# Side-chain substitutions in a minibinder against ribosome-binding factor A

The target is ribosome-binding factor A from Chitinophagia: MEENKRQKQVGQLIAEEMSDIFQKEGINIIEGGMVSISKVMVTPDLLEARVYLSFFKIKNATDLLHKITDRTGEWRKALGSRVKNQLRRIPNLTFYEDDTLDHVEKMNDIFKKIEEERISREALKENTGE

The starting design is a minibinder of 78 residues: NEPDGDESAEERYERRWQYEHRIRLMRNLRNNVGQLMAALIKTEIYREAGLKEEAQAARELAEYVLKHVRKVLEKLAQ

Folding the sequences together gives this model.
Amino acid sequence: MEENKRQKQVGQLIAEEMSDIFQKEGINIIEGGMVSISKVMVTPDLLEARVYLSFFKIKNATDLLHKITDRTGEWRKALGSRVKNQLRRIPNLTFYEDDTLDHVEKMNDIFKKIEEERISREALKENTGE
Amino acid sequence: NEPDGDESAEERYERRWQYEHRIRLMRNLRNNVGQLMAALIKTEIYREAGLKEEAQAARELAEYVLKHVRKVLEKLAQ
């Protein structure tokens, strides 16, 4: 979906402010892992913002997403206080899991593991004199 | 508010938006660096206590947070 300049600006603002809100509420580092905002997509009318969350080492990401979503009114109120001088209307917030970054990291880890195992097998062959 | 020279009201609004955006990125960077330092401190505390699995988990979190620090630095370089 192509975004215009204003949509990109508003999405950027919301992502940056929501990231700080999450840190000040202490939920960005939780359960030994991390919750971060990957991107925010705003509708052309600027009335809706879709907030995509990445979860790192979170055992039950679905449960945490639900807990974050249950507090949407609180998040929107905090956002409004921060951006009232920049936005005429505060968009409604909806939270989604963004598995794109986690998938890329899983693939990179798999490639690293495969390469490490290949190197180890070659070194073992040399050490055994085969 | 009296215009002087070649700057339009739209240009002034865009300049202020870009300034505020960079300030927010710097705040985000400070936050991420703080989280990185906290994870590194936890790693050392767990290591000294002999809690090897906890130390390894904290180190992995620190490495992940470092990736976020790098991303913010890239945005600031733009």

The site has two chemically distinct parts. One is a largely polar helical face, running from target Lys5 and Arg6, past Gln9 and Leu13, to an acidic cluster of Glu16, Glu17 and Asp20. Binder helix 2 lies along it. The other is a hydrophobic patch on the target's loops and strands, formed by Ile29, Met34 and Phe56 and covered mainly by binder helix 3.

All structures and binding effects described here come from computation, and none has been measured. Each candidate carries one substitution in the binder and is compared with the current lead, the best design up to that point.

## 1. Trp17→Arg

The substitution Trp17→Arg is expected to reduce affinity sharply. In the starting design, this helix 2 tryptophan rests against target Gln9 and Leu13. With arginine, the binder cannot be placed reliably on the target, so its contacts are unknown. A broad indole ring probably covers the leucine in a way that a flexible, charged side chain cannot. Trp17 is retained.

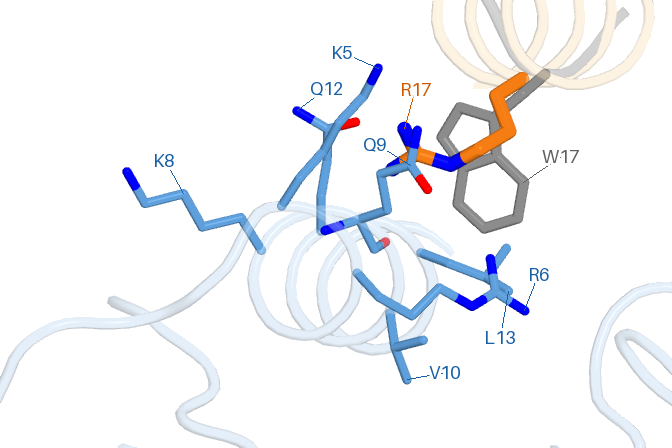
Trp17→Arg, overlaid on the earlier design's pose, with the old side chain in gray, the new one in orange and target residues, including Gln9 and Leu13, in blue. Each close-up shows one of several predicted models, with close polar atoms joined by dashes; the text counts only contacts that most of the models share.

## 2. Tyr13→Arg

One helical turn earlier, Tyr13→Arg is predicted to be neutral. The tyrosine forms a hydrogen bond with target Arg6, whereas the arginine finds no lasting partner. That bond therefore seems to contribute little, perhaps because water can replace it. The starting design remains the current lead.

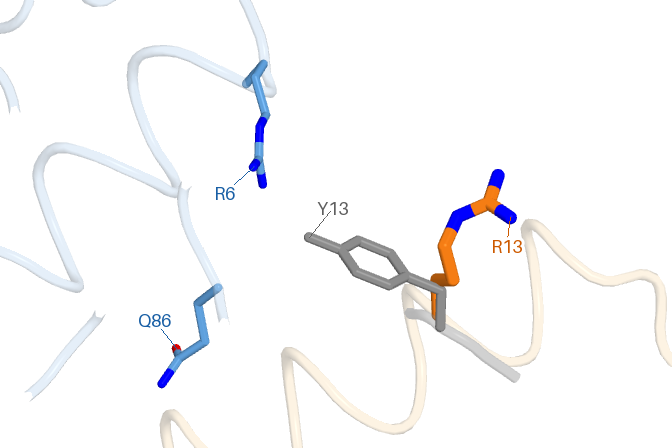
Tyr13→Arg, shown with target Arg6 and Gln86.

## 3. Arg27→Met

With Arg27→Met, the modelled interface deteriorates severely. From helix 2, Arg27 forms salt bridges with target Glu17 and Asp20, lies against that aspartate and hydrogen-bonds to the backbone of target Glu16. Methionine is also long, but it has neither charge nor a side-chain hydrogen-bond donor, and it keeps none of these contacts. Their loss apparently outweighs any relief from removing a positive charge near target Arg82. Arg27 stays.

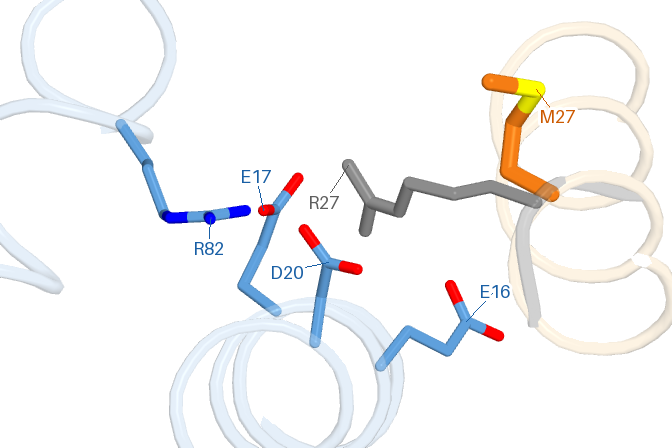
Arg27→Met beside target Glu16, Glu17, Asp20 and Arg82.

## 4. Glu14→Asn

Glu14→Asn leaves the predicted affinity essentially unchanged. The glutamate, early in helix 2, makes a salt bridge with target Lys5 and a hydrogen bond with target Gln9. Asparagine keeps only the hydrogen bond, while binder Trp17 and Tyr64 gain contact with target Val10 and Leu101, respectively. The salt bridge may be dispensable, or the added packing may offset its loss. The substitution is not adopted.

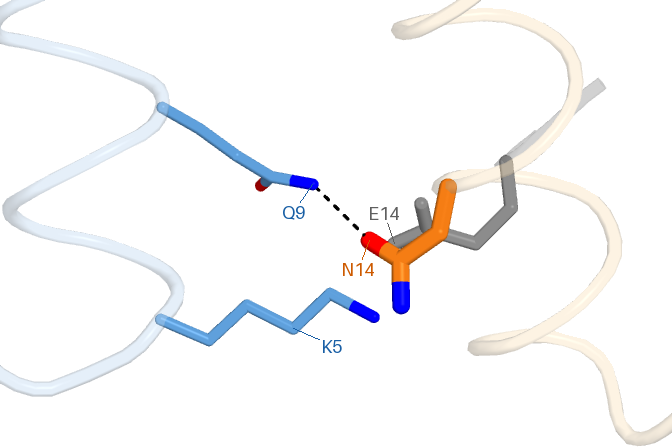
Glu14→Asn, with target Lys5 and Gln9.

## 5. His21→Arg

His21→Arg is expected to enhance affinity. The histidine, on helix 2, hydrogen-bonds to target Gln12 and Glu16 and leans on the glutamine. Arginine lies against both and forms a salt bridge with Glu16, which binder Leu25 now also touches. Histidine is mostly uncharged at neutral pH, so the gain plausibly comes from placing a full positive charge beside the acidic cluster. This candidate becomes the current lead.

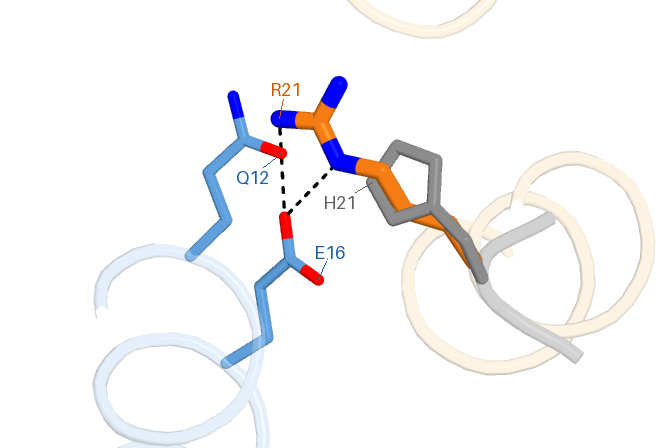
His21→Arg next to target Gln12 and Glu16.

## 6. Gln35→His

The modelled interface is about as favorable after Gln35→His as before. In the current lead, Gln35 sits farther along helix 2 and meets a target loop, hydrogen-bonding to Asn28 and touching Ile29. Histidine preserves these interactions and adds a hydrogen bond to target Gln23 and packing against target Asn28. Extra contacts need not bring a net gain, since polar groups must give up water to make them. The current lead is unchanged.

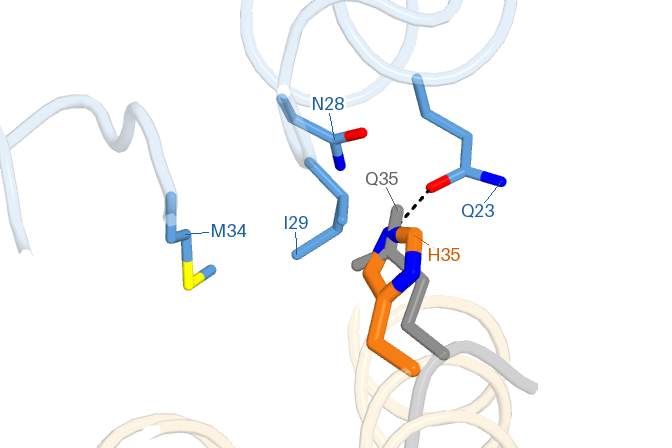
Gln35→His among target Gln23, Asn28, Ile29 and Met34.

## 7. Tyr64→Arg

On helix 3, Tyr64→Arg is predicted to be deleterious. The tyrosine of the current lead nestles against target Met34, Phe56 and Lys106 and hydrogen-bonds to target Asp102. Arginine retains only Phe56 from this set, adding contact with target Leu101 and a hydrogen bond to target Ser54. Elsewhere, binder Asn28 loses its hydrogen bond to the backbone of target Glu16. An aromatic ring probably suits the hydrophobic patch better than a charged group does, and Tyr64 is kept.

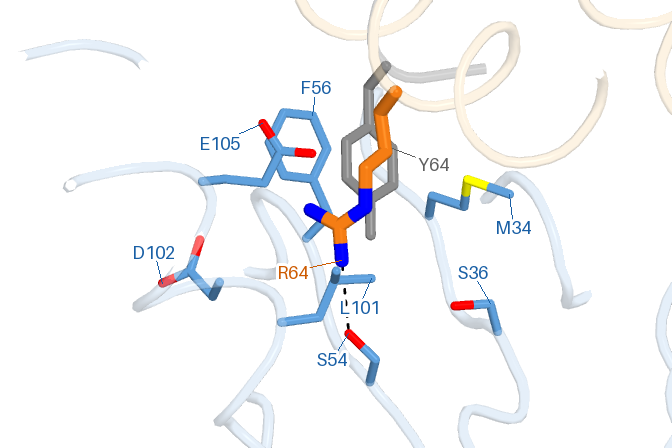
Tyr64→Arg, with target residues including Met34, Ser54, Phe56, Leu101 and Asp102.

## 8. Asn31→Thr

Asn31→Thr is expected to reduce affinity. The asparagine, one turn beyond binder Arg27, hydrogen-bonds to target Asp20 and rests on target Gln23. Threonine keeps only the latter contact. Binder Asn32 gains a hydrogen bond to the same glutamine, but binder Arg21 no longer lies against target Gln12. The shorter, branched threonine may be unable to bring its hydroxyl within reach of the aspartate. The candidate is set aside.

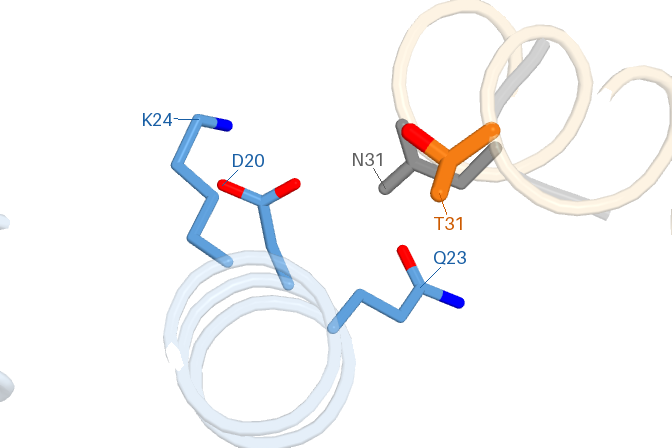
Asn31→Thr near target Asp20, Gln23 and Lys24.

## 9. Arg27→Asn

Arg27→Asn is predicted to be strongly deleterious. Asparagine makes no persistent contact with the target, so the salt bridges to Glu17 and Asp20 and the bond to the Glu16 backbone disappear. Binder Arg24 also loses its packing against target Glu16, and binder Asn28 its bond to that residue's backbone, although binder Asn31 gains a hydrogen bond to target Gln23. Since neither a long nonpolar residue nor a short polar one can stand in for arginine, the position probably needs charge together with reach. Arg27 is again retained.

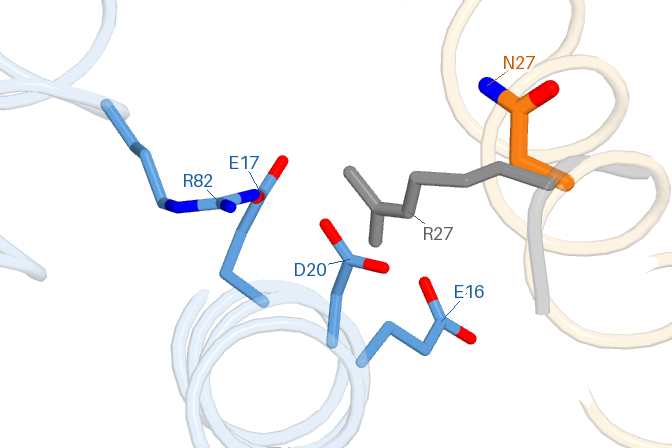
Arg27→Asn, shown with target Glu16, Glu17, Asp20 and Arg82.

## 10. Arg21→Glu

After the charge reversal Arg21→Glu, the modelled interface deteriorates greatly. Where arginine paired with target Glu16 and lay against target Gln12, one carboxylate now faces another. Binder Leu25 and Asn28 also lose their contacts with target Glu16, while binder Asn31 gains a hydrogen bond to target Gln23. The predicted order at position 21, arginine above histidine and glutamate far below arginine, suggests that charge complementarity governs it. The current lead keeps Arg21.

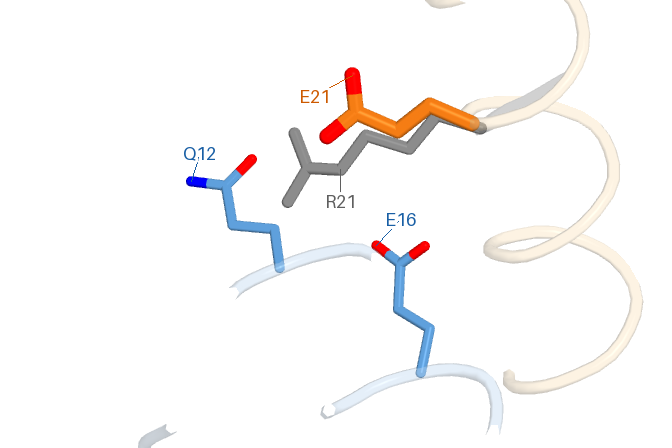
Arg21→Glu beside target Gln12 and Glu16.

## 11. Ala9→Pro

Ala9→Pro is expected to have little effect on affinity. Neither residue engages the target consistently. Proline usually disrupts a helix, but position 9 lies near the beginning of helix 2, where its lack of a backbone amide hydrogen may be tolerated. The substitution is not carried forward.

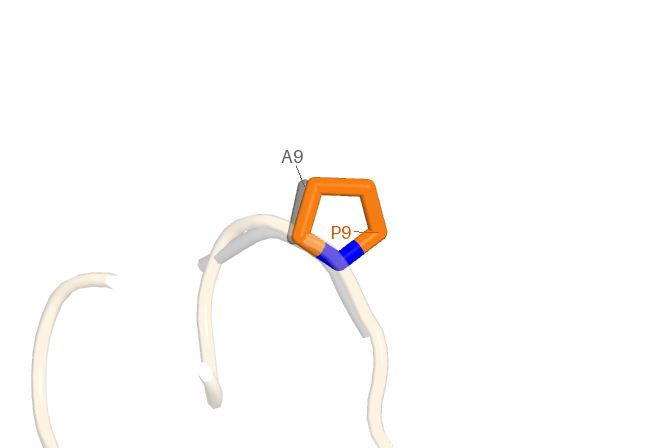
Ala9→Pro, with no target residue near enough to be drawn.

## 12. Gln35→Asp

With Gln35→Asp, the modelled interface improves. Like glutamine, aspartate hydrogen-bonds to target Asn28 and touches target Ile29, so the contacts do not explain the gain. A carboxylate might accept the hydrogen bond more strongly than glutamine or histidine does, but this is conjecture. The candidate, carrying both Arg21 and Asp35, becomes the current lead.

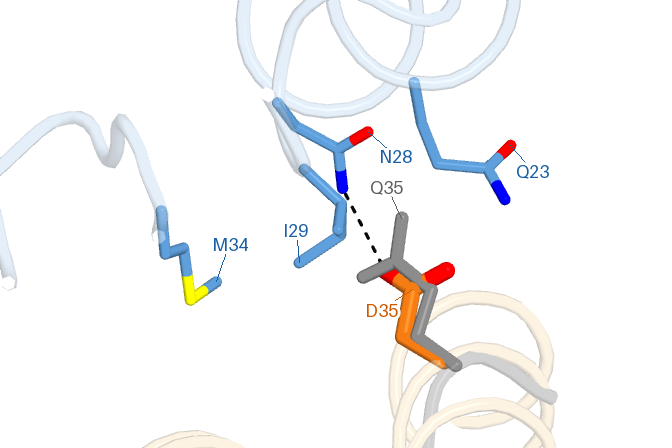
Gln35→Asp, with target Gln23, Asn28, Ile29 and Met34.

## 13. Glu14→Trp

Glu14→Trp is predicted to be deleterious. Tryptophan lies against target Lys5 and Gln9, but it gives up the salt bridge and hydrogen bond that glutamate makes with them. Packing seems a poor substitute for polar bonding here, which fits the tolerance of asparagine, a residue that kept the hydrogen bond. Glu14 remains in place.

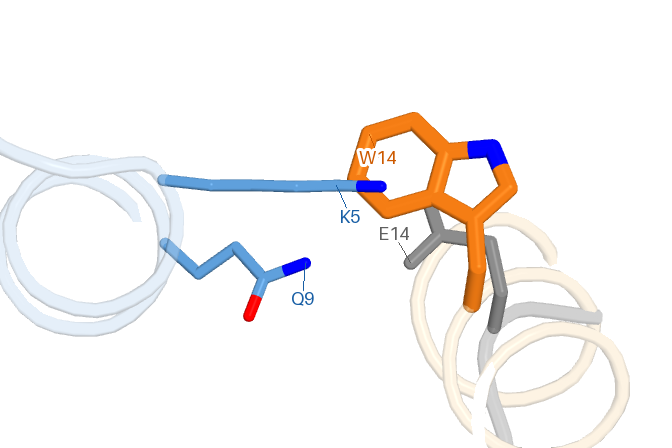
Glu14→Trp next to target Lys5 and Gln9.

## 14. Ala9→Pro

Made again, now in the presence of binder Asp35, Ala9→Pro is predicted to be neutral. As before, neither alanine nor proline has a stable partner on the target, and the distant change at position 35 does not appear to alter this tolerance. The current lead keeps Ala9.

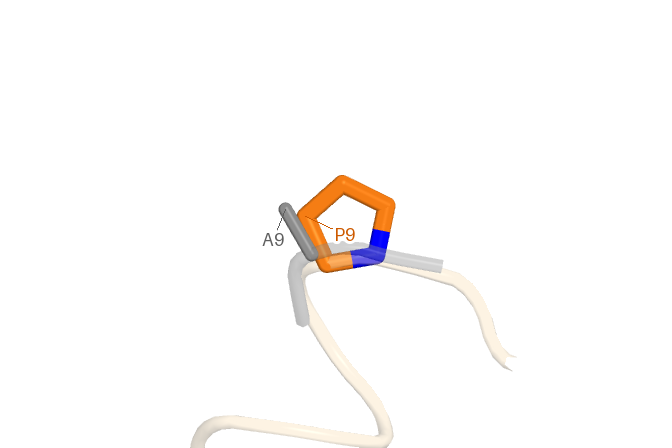
Ala9→Pro in a view with no target residue close enough to appear.

## 15. Glu14→Asp

Shortening the side chain through Glu14→Asp leaves the expected affinity about the same. Aspartate holds the salt bridge to target Lys5 but loses the hydrogen bond to target Gln9, the reverse of what asparagine did. Together, the variants at position 14 suggest that either polar interaction can suffice, whereas a bulky ring that makes neither is disfavored. Glu14 is kept.

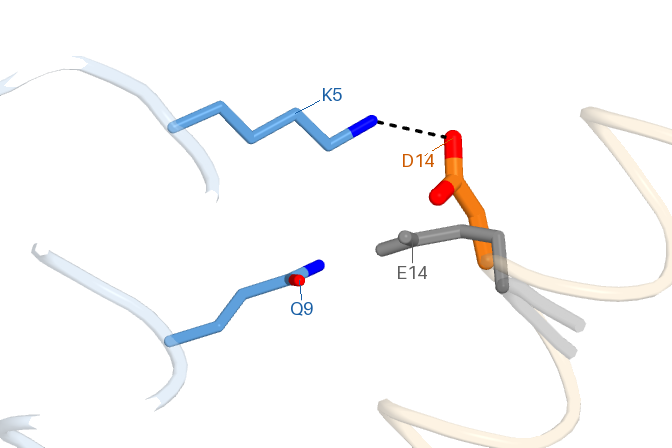
Glu14→Asp, shown with target Lys5 and Gln9.

## 16. Ile23→Leu

The modelled interface neither improves nor deteriorates appreciably with Ile23→Leu. Although position 23 lies in the middle of helix 2, neither side chain maintains contact with the target, and exchanging one hydrophobic isomer for another probably disturbs little. The current lead stands.

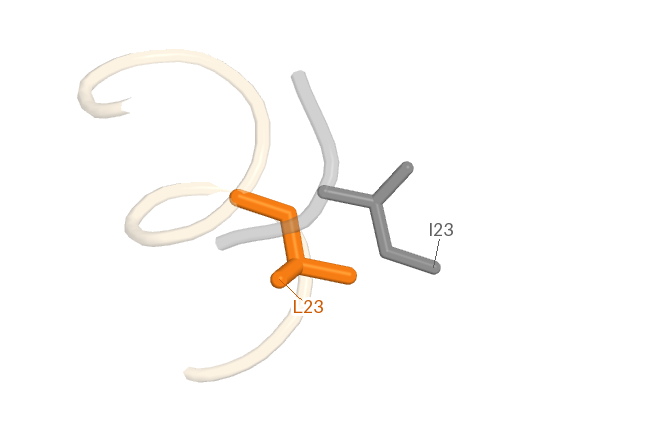
Ile23→Leu, with no target residue within drawing distance.

## The final design

The best design combines His21→Arg/Gln35→Asp. Its interface is modelled with confidence, and it is predicted to bind better than the starting design.

Its sequence is: NEPDGDESAEERYERRWQYERRIRLMRNLRNNVGDLMAALIKTEIYREAGLKEEAQAARELAEYVLKHVRKVLEKLAQ

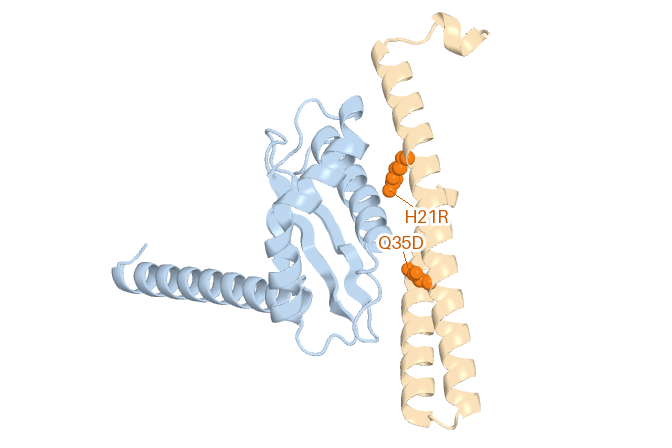
The final complex, with the target in pale blue, the binder in pale orange and the side chains changed by His21→Arg/Gln35→Asp as orange spheres.

## What this target wants from a binder

The predictions favor long, positively charged side chains opposite target Glu16, Glu17 and Asp20. Binder Arg21 and Arg27 provide the clearest evidence. Binder Arg24 also forms a salt bridge there, although it was never varied, and binder Asn31 extends the network with an amide that is preferred over threonine.

On either side of this charged center, the models favor aromatic rings over arginine: binder Trp17 against target Gln9 and Leu13, and binder Tyr64 against target Met34 and Phe56. Binder Leu61 and His68 help cover the hydrophobic patch, and binder Glu60 pairs with target Lys57, but their contributions are untested.

Toward the edges, the predictions prefer aspartate at binder position 35 and accept glutamate, aspartate or asparagine at position 14. Binder positions 9, 13 and 23 tolerate the substitutions tried. A bulky ring at position 14 is disfavored, and the changes predicted to cost most are replacing Trp17 with arginine, removing the charge at position 27, and placing an acid at position 21 opposite target Glu16.